# A nanobody against a pRiA4b Orf3-like protein

The target was a plasmid pRiA4b Orf3-like domain-containing protein from Streptosporangiaceae, possibly a single domain of it. Its site combined a largely hydrophobic helical surface with neighbouring strands and loops, the loops carrying several acidic residues.

Target sequence: MDTIHQLKVSLRGVQPVVWRRVHVASTANLWELHCIIQAAMGWENIHLHVFVKDWIEYGDNAKSGYDVTLARLLPKAGARLAYRYDFGDRWDHDIEVEKIHRPAKNVAYPRCSAGGRACPPEDSGGRALSGSAACP

Starting nanobody (VHH): QVQLQESGGGLVQAGGSLRLSCAASGSSSRINSMGWYRQAPGKQREFVAISRGGITNAAGSVKGRFTISRDNAKNTVYLQMNSLEPEDTAVYYCNVFLRFAFYWGQGTQVTVSA

Predicted structure:
Amino acid sequence: MDTIHQLKVSLRGVQPVVWRRVHVASTANLWELHCIIQAAMGWENIHLHVFVKDWIEYGDNAKSGYDVTLARLLPKAGARLAYRYDFGDRWDHDIEVEKIHRPAKNVAYPRCSAGGRACPPEDSGGRALSGSAACP
Amino acid sequence: QVQLQESGGGLVQAGGSLRLSCAASGSSSRINSMGWYRQAPGKQREFVAISRGGITNAAGSVKGRFTISRDNAKNTVYLQMNSLEPEDTAVYYCNVFLRFAFYWGQGTQVTVSA
């Protein structure tokens, strides 16, 4: 029986705070998490990315994230993970495990359940554009 | 809704080659990444190769033997598999991620005989 990681993903250095709450199978690897974050933020997955946990980097130009699962890397509520997308524009995120729970009946995963503000368009020079955003 | 059609599997002797194809249809949105996973009997599905945004990556166990390539005009991804070994025997699945969902092909069987 698999569990679900409920994650809050917050974009650093942007005000008002841009954030998303995503629910991801605990068996997902870091590549799958990257894809989920891209969709939740409305980005096109056209730049390099990296995750950082305990000084170890996973992703592009780093250790492989394809064999690293959320269950192994982030085993408890409160665990944190850093994520950078686009090394030029440096979209840095804080990821926090809010809870780990069993899947709800008749609910598809992954899913985005909440969010605040629209993400900056890709290649905008690192500045947020104002506006309301909901999960996709 | 995305439909994925794999082809090119079959039976081959060790040391041989196969080329898998996966054509994506039914999407009005641009598909940025397409890839391959495989599953041998009694084992978990494992990553094989991915193509996205002009970047490719392959699992260490197949690096140098398998090459992923893509025809964006046809929304088709290919996996060229050379120097096949019995341990490569598996069902190979095409995979895309689009609109917050992972889409999988039906799978194509690859069997490598000694």
């Amino acid at each position: 029986m698999d569990t679900i990681h409920q994650l809050k993903v917050s974009l650093r250095g942007v005000q008002p705070v841009v954030w998303r709450r995503v629910h991801v199978a605990s068996t997902a690897n870091l590549w799958e998490l990257h894809c989920i974050i891209q969709a939740a933020m409305g980005w096109e997955n056209i730049h390099l990315h990296v995750f950082v946990k305990d000084w170890i980097e996973y992703g592009d130009n780093a250790k492989s994230g394809y064999d690293v699962t959320l269950a192994r890397l982030l085993p408890k509520a409160g665990a944190r993970l850093a994520y950078r997308y686009d090394f030029g524009d440096r979209w840095d995120h804080d990821i926090e495990v809010e809870k780990i729970h069993r899947p709800a009946k008749n609910v598809a995963y992954p899913r985005c359940s909440a969010g605040g503000r629209a993400c900056p368009p890709e290649d905008s020079g690192g500045r947020a554009l104002s506006g309301s955003a909901a999960c996709p | 809704q995305v439909q994925l059609q794999e082809s090119g599997g079959g039976l081959v002797q060790a040391g041989g080659s196969l080329r898998l194809s996966c054509a994506a249809s039914g999407s009005s949105s641009r598909i940025n990444s397409m890839g391959w996973y495989r599953q041998a009997p009694g084992k978990q599905r494992e990553f094989v190769a991915i193509s996205r945004g002009g970047i490719t990556n392959a699992a260490g166990s197949v690096k140098g033997r398998f090459t992923i390539s893509r025809d964006n005009a046809k929304n088709t991804v290919y996996l060229q598999m050379n120097s096949l070994e019995p341990e490569d025997t598996a069902v190979y699945y095409c995979n895309v991620f689009l609109r917050f969902a992972f889409y999988w092909g039906q799978g194509t069987q690859v069997t490598v005989s000694a």

Residues are numbered sequentially along each chain, not by an antibody scheme. All structures and outcomes here were predicted by computation rather than measured.

In the starting model, the binder's CDR3 laid Phe97, Phe100 and Phe102 on a target patch around Cys35, Ile36, Ala39 and Pro110. Binder Phe47, Ile50 and Asn57 gathered at target Tyr66, while binder Ile50 and Arg52 leaned on target Trp31. Salt bridges joined binder Arg30 to target Glu44 and binder Arg52 to target Asp60.

## 1. Ser33Ala

Ser33Ala, in CDR1, came out about level with the starting design in the prediction. Serine had only grazed target Trp31, whereas alanine rested against it. Trading a hydroxyl for this small nonpolar contact brought no evident advantage, and serine stayed.

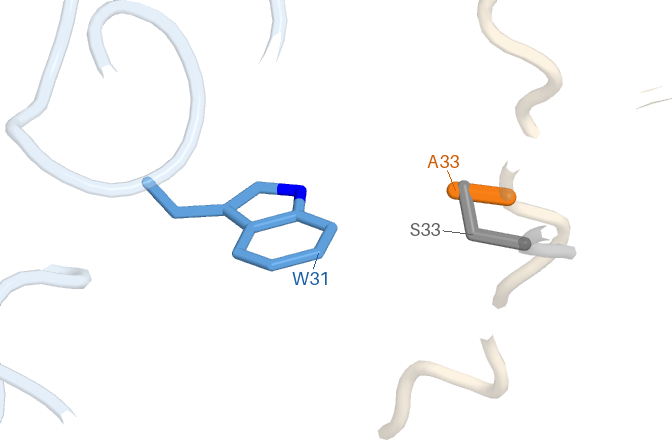
Ser33Ala beside target Trp31, with the old side chain in gray, the new one in orange and target residues in blue. Each close-up shows one of several predicted models, with close polar atoms joined by dashes; some don't hold up in repeat predictions, and the text doesn't count them.

## 2. Arg52His

In CDR2, Arg52His was expected to make little difference. Histidine kept arginine's contact with target Trp31 and exchanged the Asp60 salt bridge for packing and a hydrogen bond with Asn45. Gain and loss may have cancelled, and the starting design remained the current lead.

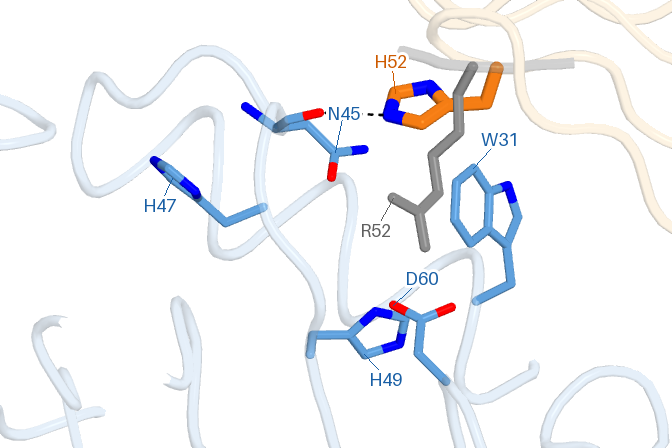
Arg52His with target Trp31, Asn45 and Asp60.

## 3. Arg52Lys

Arg52Lys came out behind in the prediction and was dropped. Lysine preserved the packing on target Trp31 and the bridge to Asp60, and added hydrogen bonds to Asn45 and His49. Binder Ser33 also settled against Trp31. These contacts did not explain the setback.

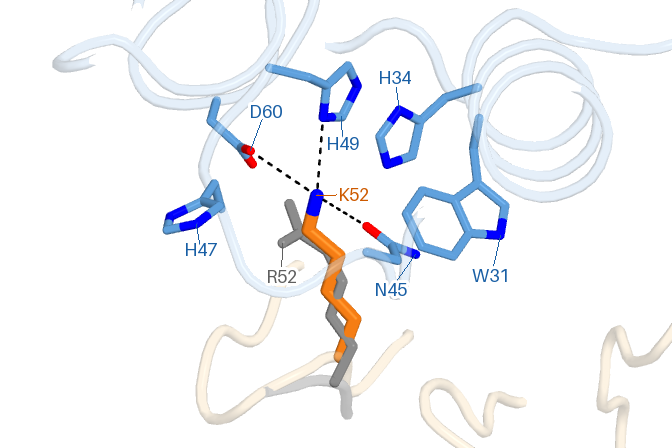
Arg52Lys among target Trp31, Asn45, His49 and Asp60.

## 4. Arg52Trp

Arg52Trp was expected to help, and this variant became the current lead. The bridge to target Asp60 disappeared, but tryptophan kept Trp31 and spread across Cys35, Gln38, Glu44 and Asn45. A broad, rigid ring spanning helix and loop was probably worth more here than an ion pair.

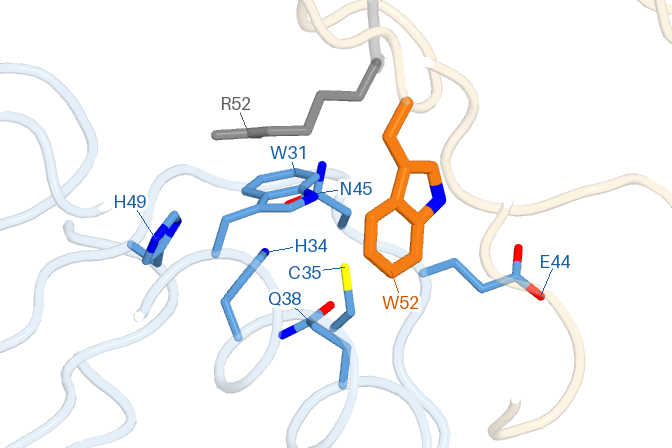
Arg52Trp with target Trp31, Cys35, Gln38, Glu44 and Asn45.

## 5. Trp52Asn

The prediction put Trp52Asn far behind the current lead. Asparagine still met target Trp31 and hydrogen-bonded to the side chain and backbone of Asn45, but gave up Cys35, Gln38 and Glu44. Neither those bonds nor added packing of binder Phe97 on target Ile36 seemed to replace the ring's coverage, so tryptophan stayed.

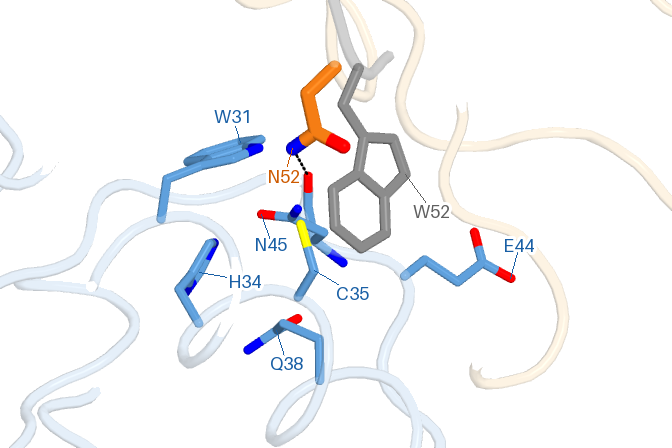
Trp52Asn near target Trp31, Cys35, Gln38, Glu44 and Asn45.

## 6. Phe102Ile

Phe102Ile, in CDR3, was expected to hurt severely and was discarded. Phenylalanine had lain against target Glu32, Cys35, Ile36 and Pro110. Isoleucine could not be placed reliably, so a mismatch between its branched shape and this surface was only a conjecture.

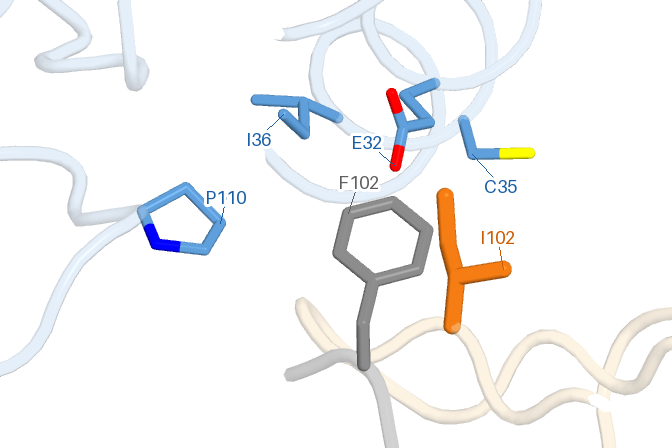
Phe102Ile with target Glu32, Cys35, Ile36 and Pro110.

## 7. Phe102His

Phe102His also came out far behind in the prediction. The modelled arrangement was too uncertain to assign contacts. A smaller, more polar ring may have been a poor partner for target Ile36 and Pro110, and phenylalanine was retained.

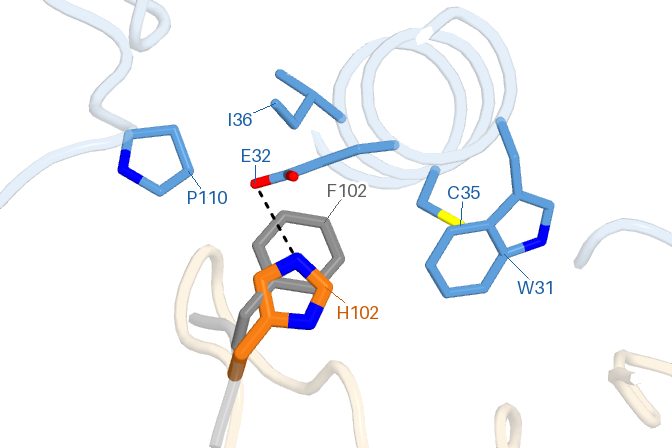
Phe102His among target Trp31, Glu32, Cys35, Ile36 and Pro110.

## 8. Ser33Asp

The CDR1 substitution Ser33Asp was expected to hurt greatly and was not kept. Like serine, aspartate only brushed target Trp31 and Cys35, now also skimming Asn45. Although binder Phe97 gained target Ile36, binder Trp52 lost Cys35, Gln38 and Glu44. The carboxylate may have done its damage indirectly, by unsettling the tryptophan.

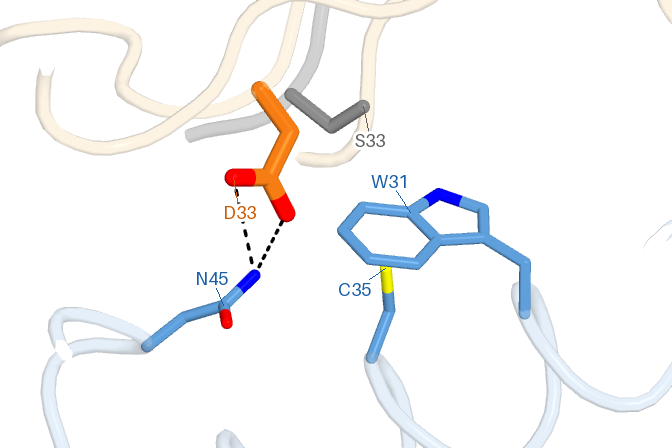
Ser33Asp beside target Trp31, Cys35 and Asn45.

## 9. Ile55Arg

Ile55Arg, in CDR2, came out ahead in the prediction and joined Trp52 in the current lead. Isoleucine had made only glancing contact with target Asn45, His47 and Leu48. The longer, positively charged arginine formed a salt bridge with Asp60, plausibly helping by engaging the target carboxylate that binder position 52 had released.

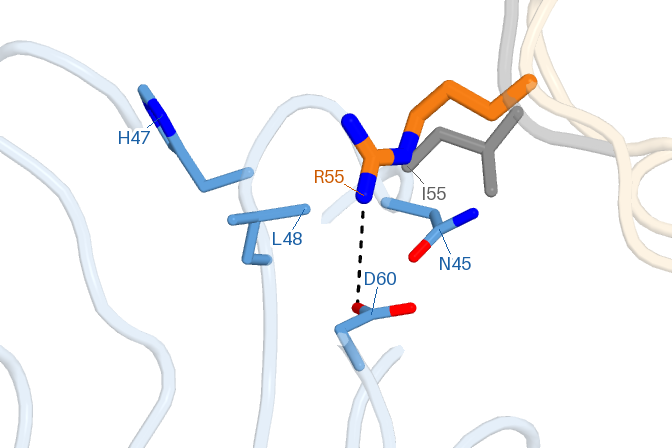
Ile55Arg with target Asn45, His47, Leu48 and Asp60.

## 10. Phe102Ala

With Phe102Ala, the design fell far behind in the prediction and was set aside. Alanine held no lasting contact with the target, and binder Trp52 lost target Cys35, Gln38 and Glu44. New hydrogen bonds from binder Asn32 to target Asn45 and binder Ser33 to target Trp31 apparently could not offset the missing packing.

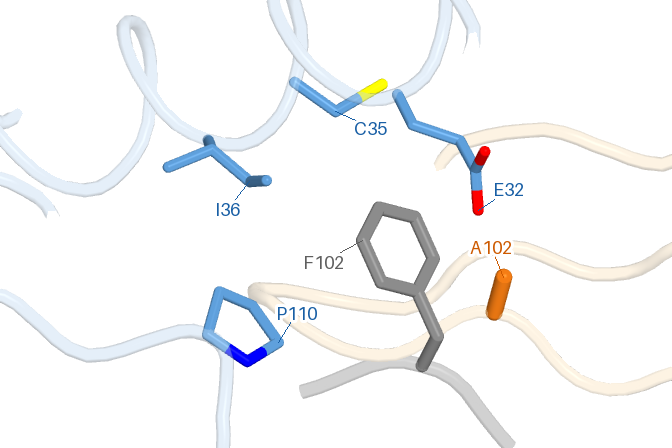
Phe102Ala near target Glu32, Cys35, Ile36 and Pro110.

## 11. Phe100Gly

Phe100Gly, in CDR3, was expected to hurt badly and was rejected. The ring had nestled among target Ile36, Ala39, Ala40, Pro110, Arg111, Cys112 and Pro136, whereas glycine scarcely reached Ala39 and Pro110. The substitution probably vacated a mostly nonpolar pocket and may also have loosened the loop.

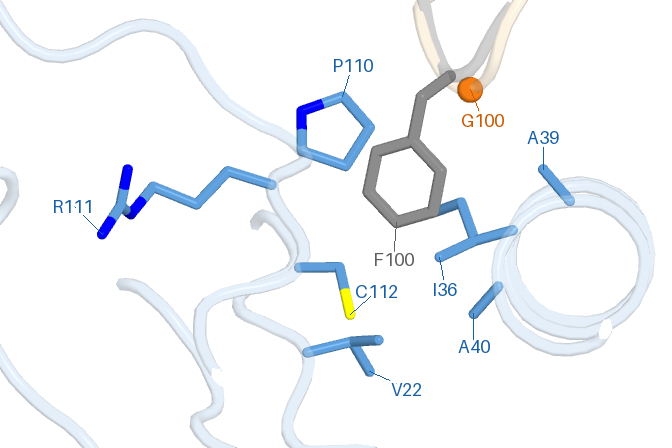
Phe100Gly with target Ile36, Ala39, Ala40, Pro110, Arg111 and Cys112.

## 12. Phe102Trp

Phe102Trp trailed far behind the current lead in the prediction and was dropped. Tryptophan kept target Glu32 and Cys35 but lost Ile36 and Pro110. The larger ring thus covered less of the patch, suggesting that shape mattered more than aromatic character alone.

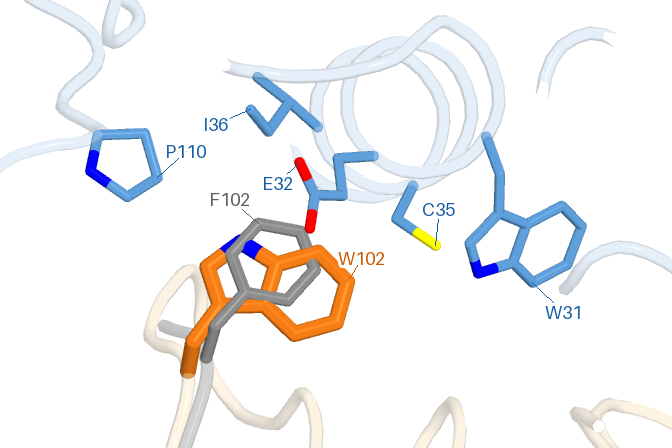
Phe102Trp among target Trp31, Glu32, Cys35, Ile36 and Pro110.

## 13. Phe100Gln

The prediction placed Phe100Gln far behind, leaving the current lead unchanged. Glutamine only skimmed target Ala39, Ala40, Pro110, Cys112 and Pro136, where phenylalanine had packed. A flexible polar amide seemed ill suited to this pocket, and a new hydrogen bond from binder Arg55 to the target His47 backbone did not rescue it.

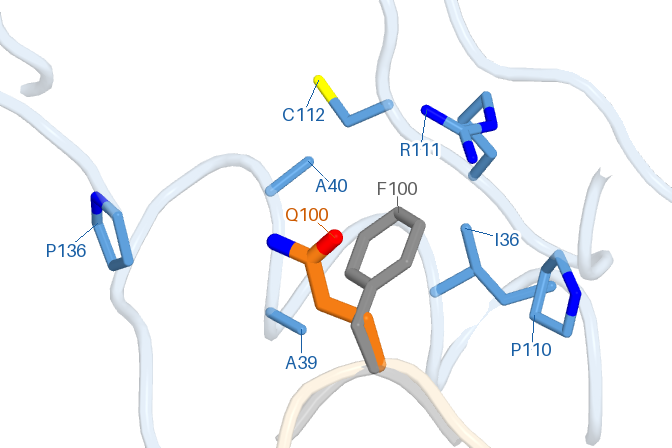
Phe100Gln with target Ile36, Ala39, Ala40, Pro110, Cys112 and Pro136.

## 14. Phe102His

This round repeated Phe102His, now alongside Arg55, and it was again expected to hurt severely. As before, no dependable placement emerged to explain the result. The CDR2 change had evidently not made histidine acceptable, and Phe102 stayed.

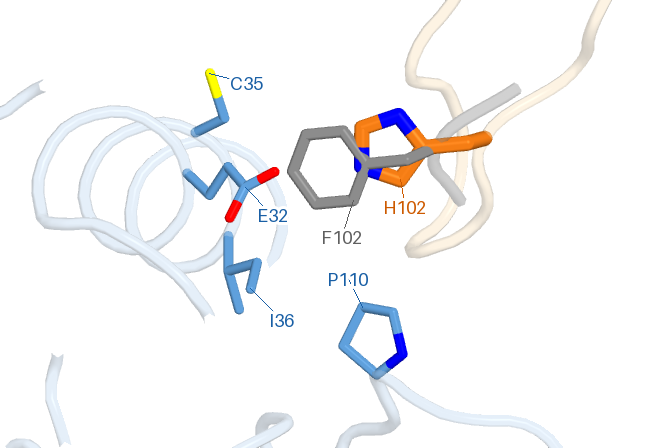
Phe102His beside target Glu32, Cys35, Ile36 and Pro110.

## 15. Trp52Leu

Trp52Leu came out far behind in the prediction and was not adopted. Leucine retained target Trp31, Cys35 and Asn45, with a backbone hydrogen bond to the last, but missed Gln38 and Glu44. Binder Arg55 gained packing on target Asn45, while binder Ile50 left target Tyr66. Hydrophobicity without tryptophan's reach appeared insufficient.

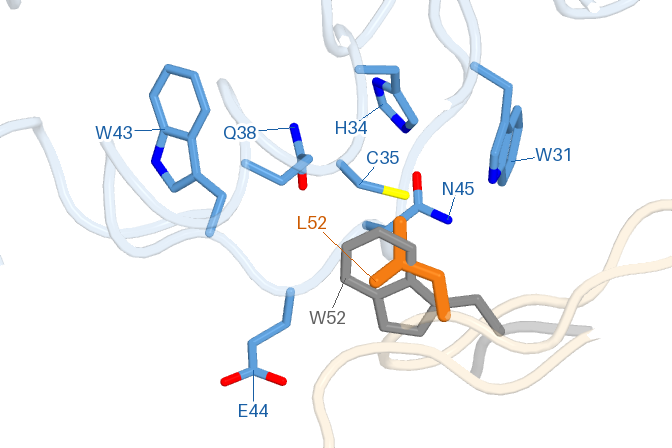
Trp52Leu with target Trp31, Cys35, Gln38, Glu44 and Asn45.

## 16. Ile50Ser

Ile50Ser, in CDR2, was expected to help and was carried into the current lead. Serine kept target Trp31 but released Tyr66, and the binder's framework Tyr37 gained packing and a hydrogen bond with target Glu32.

There were apparent costs: binder Trp52 lost target Trp31, Arg55 lost its bridge to target Asp60, and binder Glu46 approached the similarly charged target Asp67. The smaller side chain may have let the whole face settle more favorably, although the contacts alone did not establish why the balance improved.

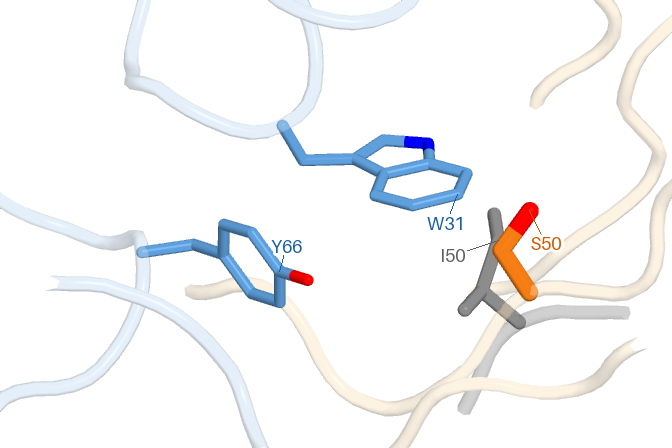
Ile50Ser near target Trp31 and Tyr66.

## 17. Phe97Tyr

In CDR3, Phe97Tyr came out far behind in the prediction and was discarded. Tyrosine kept target Cys35 and Ala39, adding Ile36 and a hydrogen bond to the Cys35 backbone. Binder Trp52 regained target Trp31, and Arg55 traded target His47 for the Asp60 bridge. However, binder Tyr37 lost its packing on target Glu32, and binder Phe47 its backbone hydrogen bond to target Asp67. Accommodating the hydroxyl may have shifted the framework unfavorably.

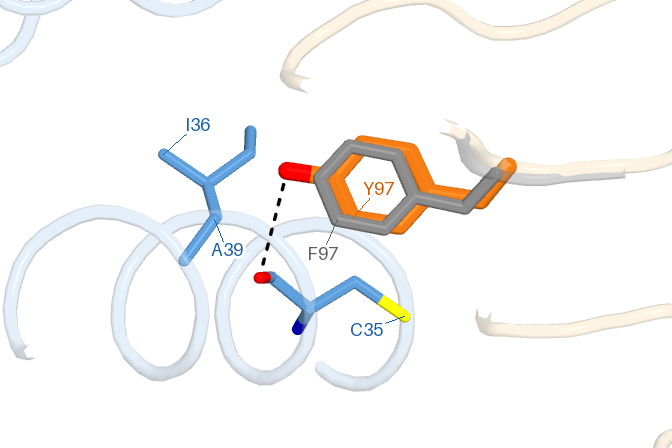
Phe97Tyr with target Cys35, Ile36 and Ala39.

## 18. Phe102Leu

Phe102Leu was expected to hurt greatly and was not kept. Of phenylalanine's target partners, leucine retained only a faint touch on Pro110. Binder Arg55 moved from target His47 to Asp60, binder Asn57 moved from target Trp31 to Tyr66, and binder Phe47 lost its bond to target Asp67. An aliphatic side chain seemingly could not stand in for the flat ring.

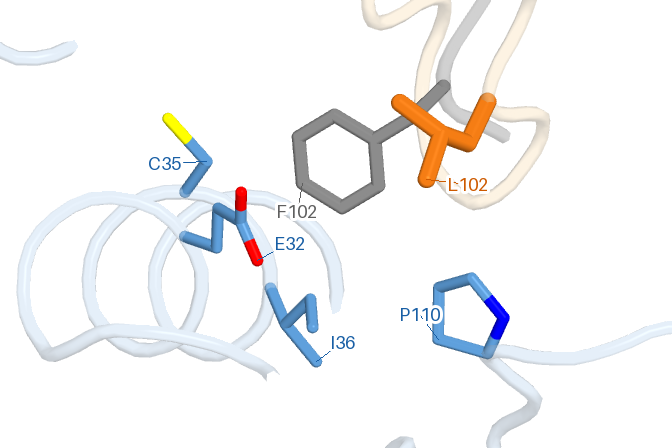
Phe102Leu among target Glu32, Cys35, Ile36 and Pro110.

## What the target wants from a binder

The best design combined Ile50Ser, Arg52Trp and Ile55Arg, and came out far ahead of the start in the prediction, with a confidently modelled interface.

Final nanobody: QVQLQESGGGLVQAGGSLRLSCAASGSSSRINSMGWYRQAPGKQREFVASSWGGRTNAAGSVKGRFTISRDNAKNTVYLQMNSLEPEDTAVYYCNVFLRFAFYWGQGTQVTVSA

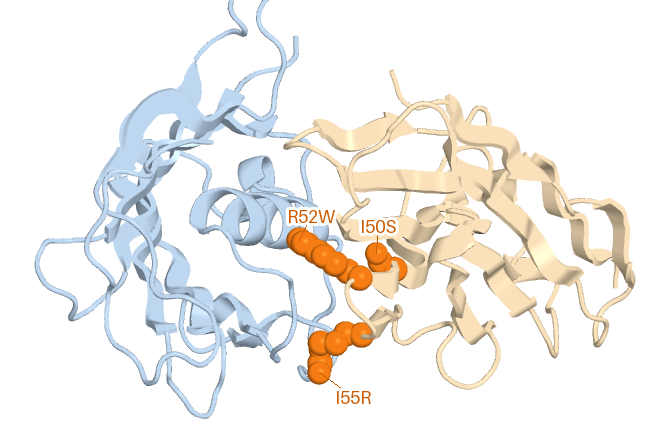
The final complex, with the target in pale blue, the binder in pale orange and side chains that differ from the start as orange spheres.

The predictions favored a core of phenylalanines in the binder's CDR3: Phe97 on target Cys35 and Ala39, Phe100 in the pocket between Ile36, Ala40, Cys112 and Pro136, and Phe102 across Glu32, Cys35, Ile36 and Pro110. Every replacement tried at these positions fell far behind, whether smaller, larger or more polar.

In CDR2, they favored a broad tryptophan at 52, a small serine at 50 and a long arginine at 55. Arg55 ended against target Ile46, His47 and Leu48, so its earlier salt bridge was not essential to the best design. Polar contacts surrounded the core, pairing binder Arg30 with target Glu44, Tyr37 with target Asn29 and Glu32, and Asn57 and Lys63 with target Asp60.

The predictions argued against aspartate at binder position 33, against shrinking Trp52, and against giving up well-fitted aromatic packing for additional hydrogen bonds.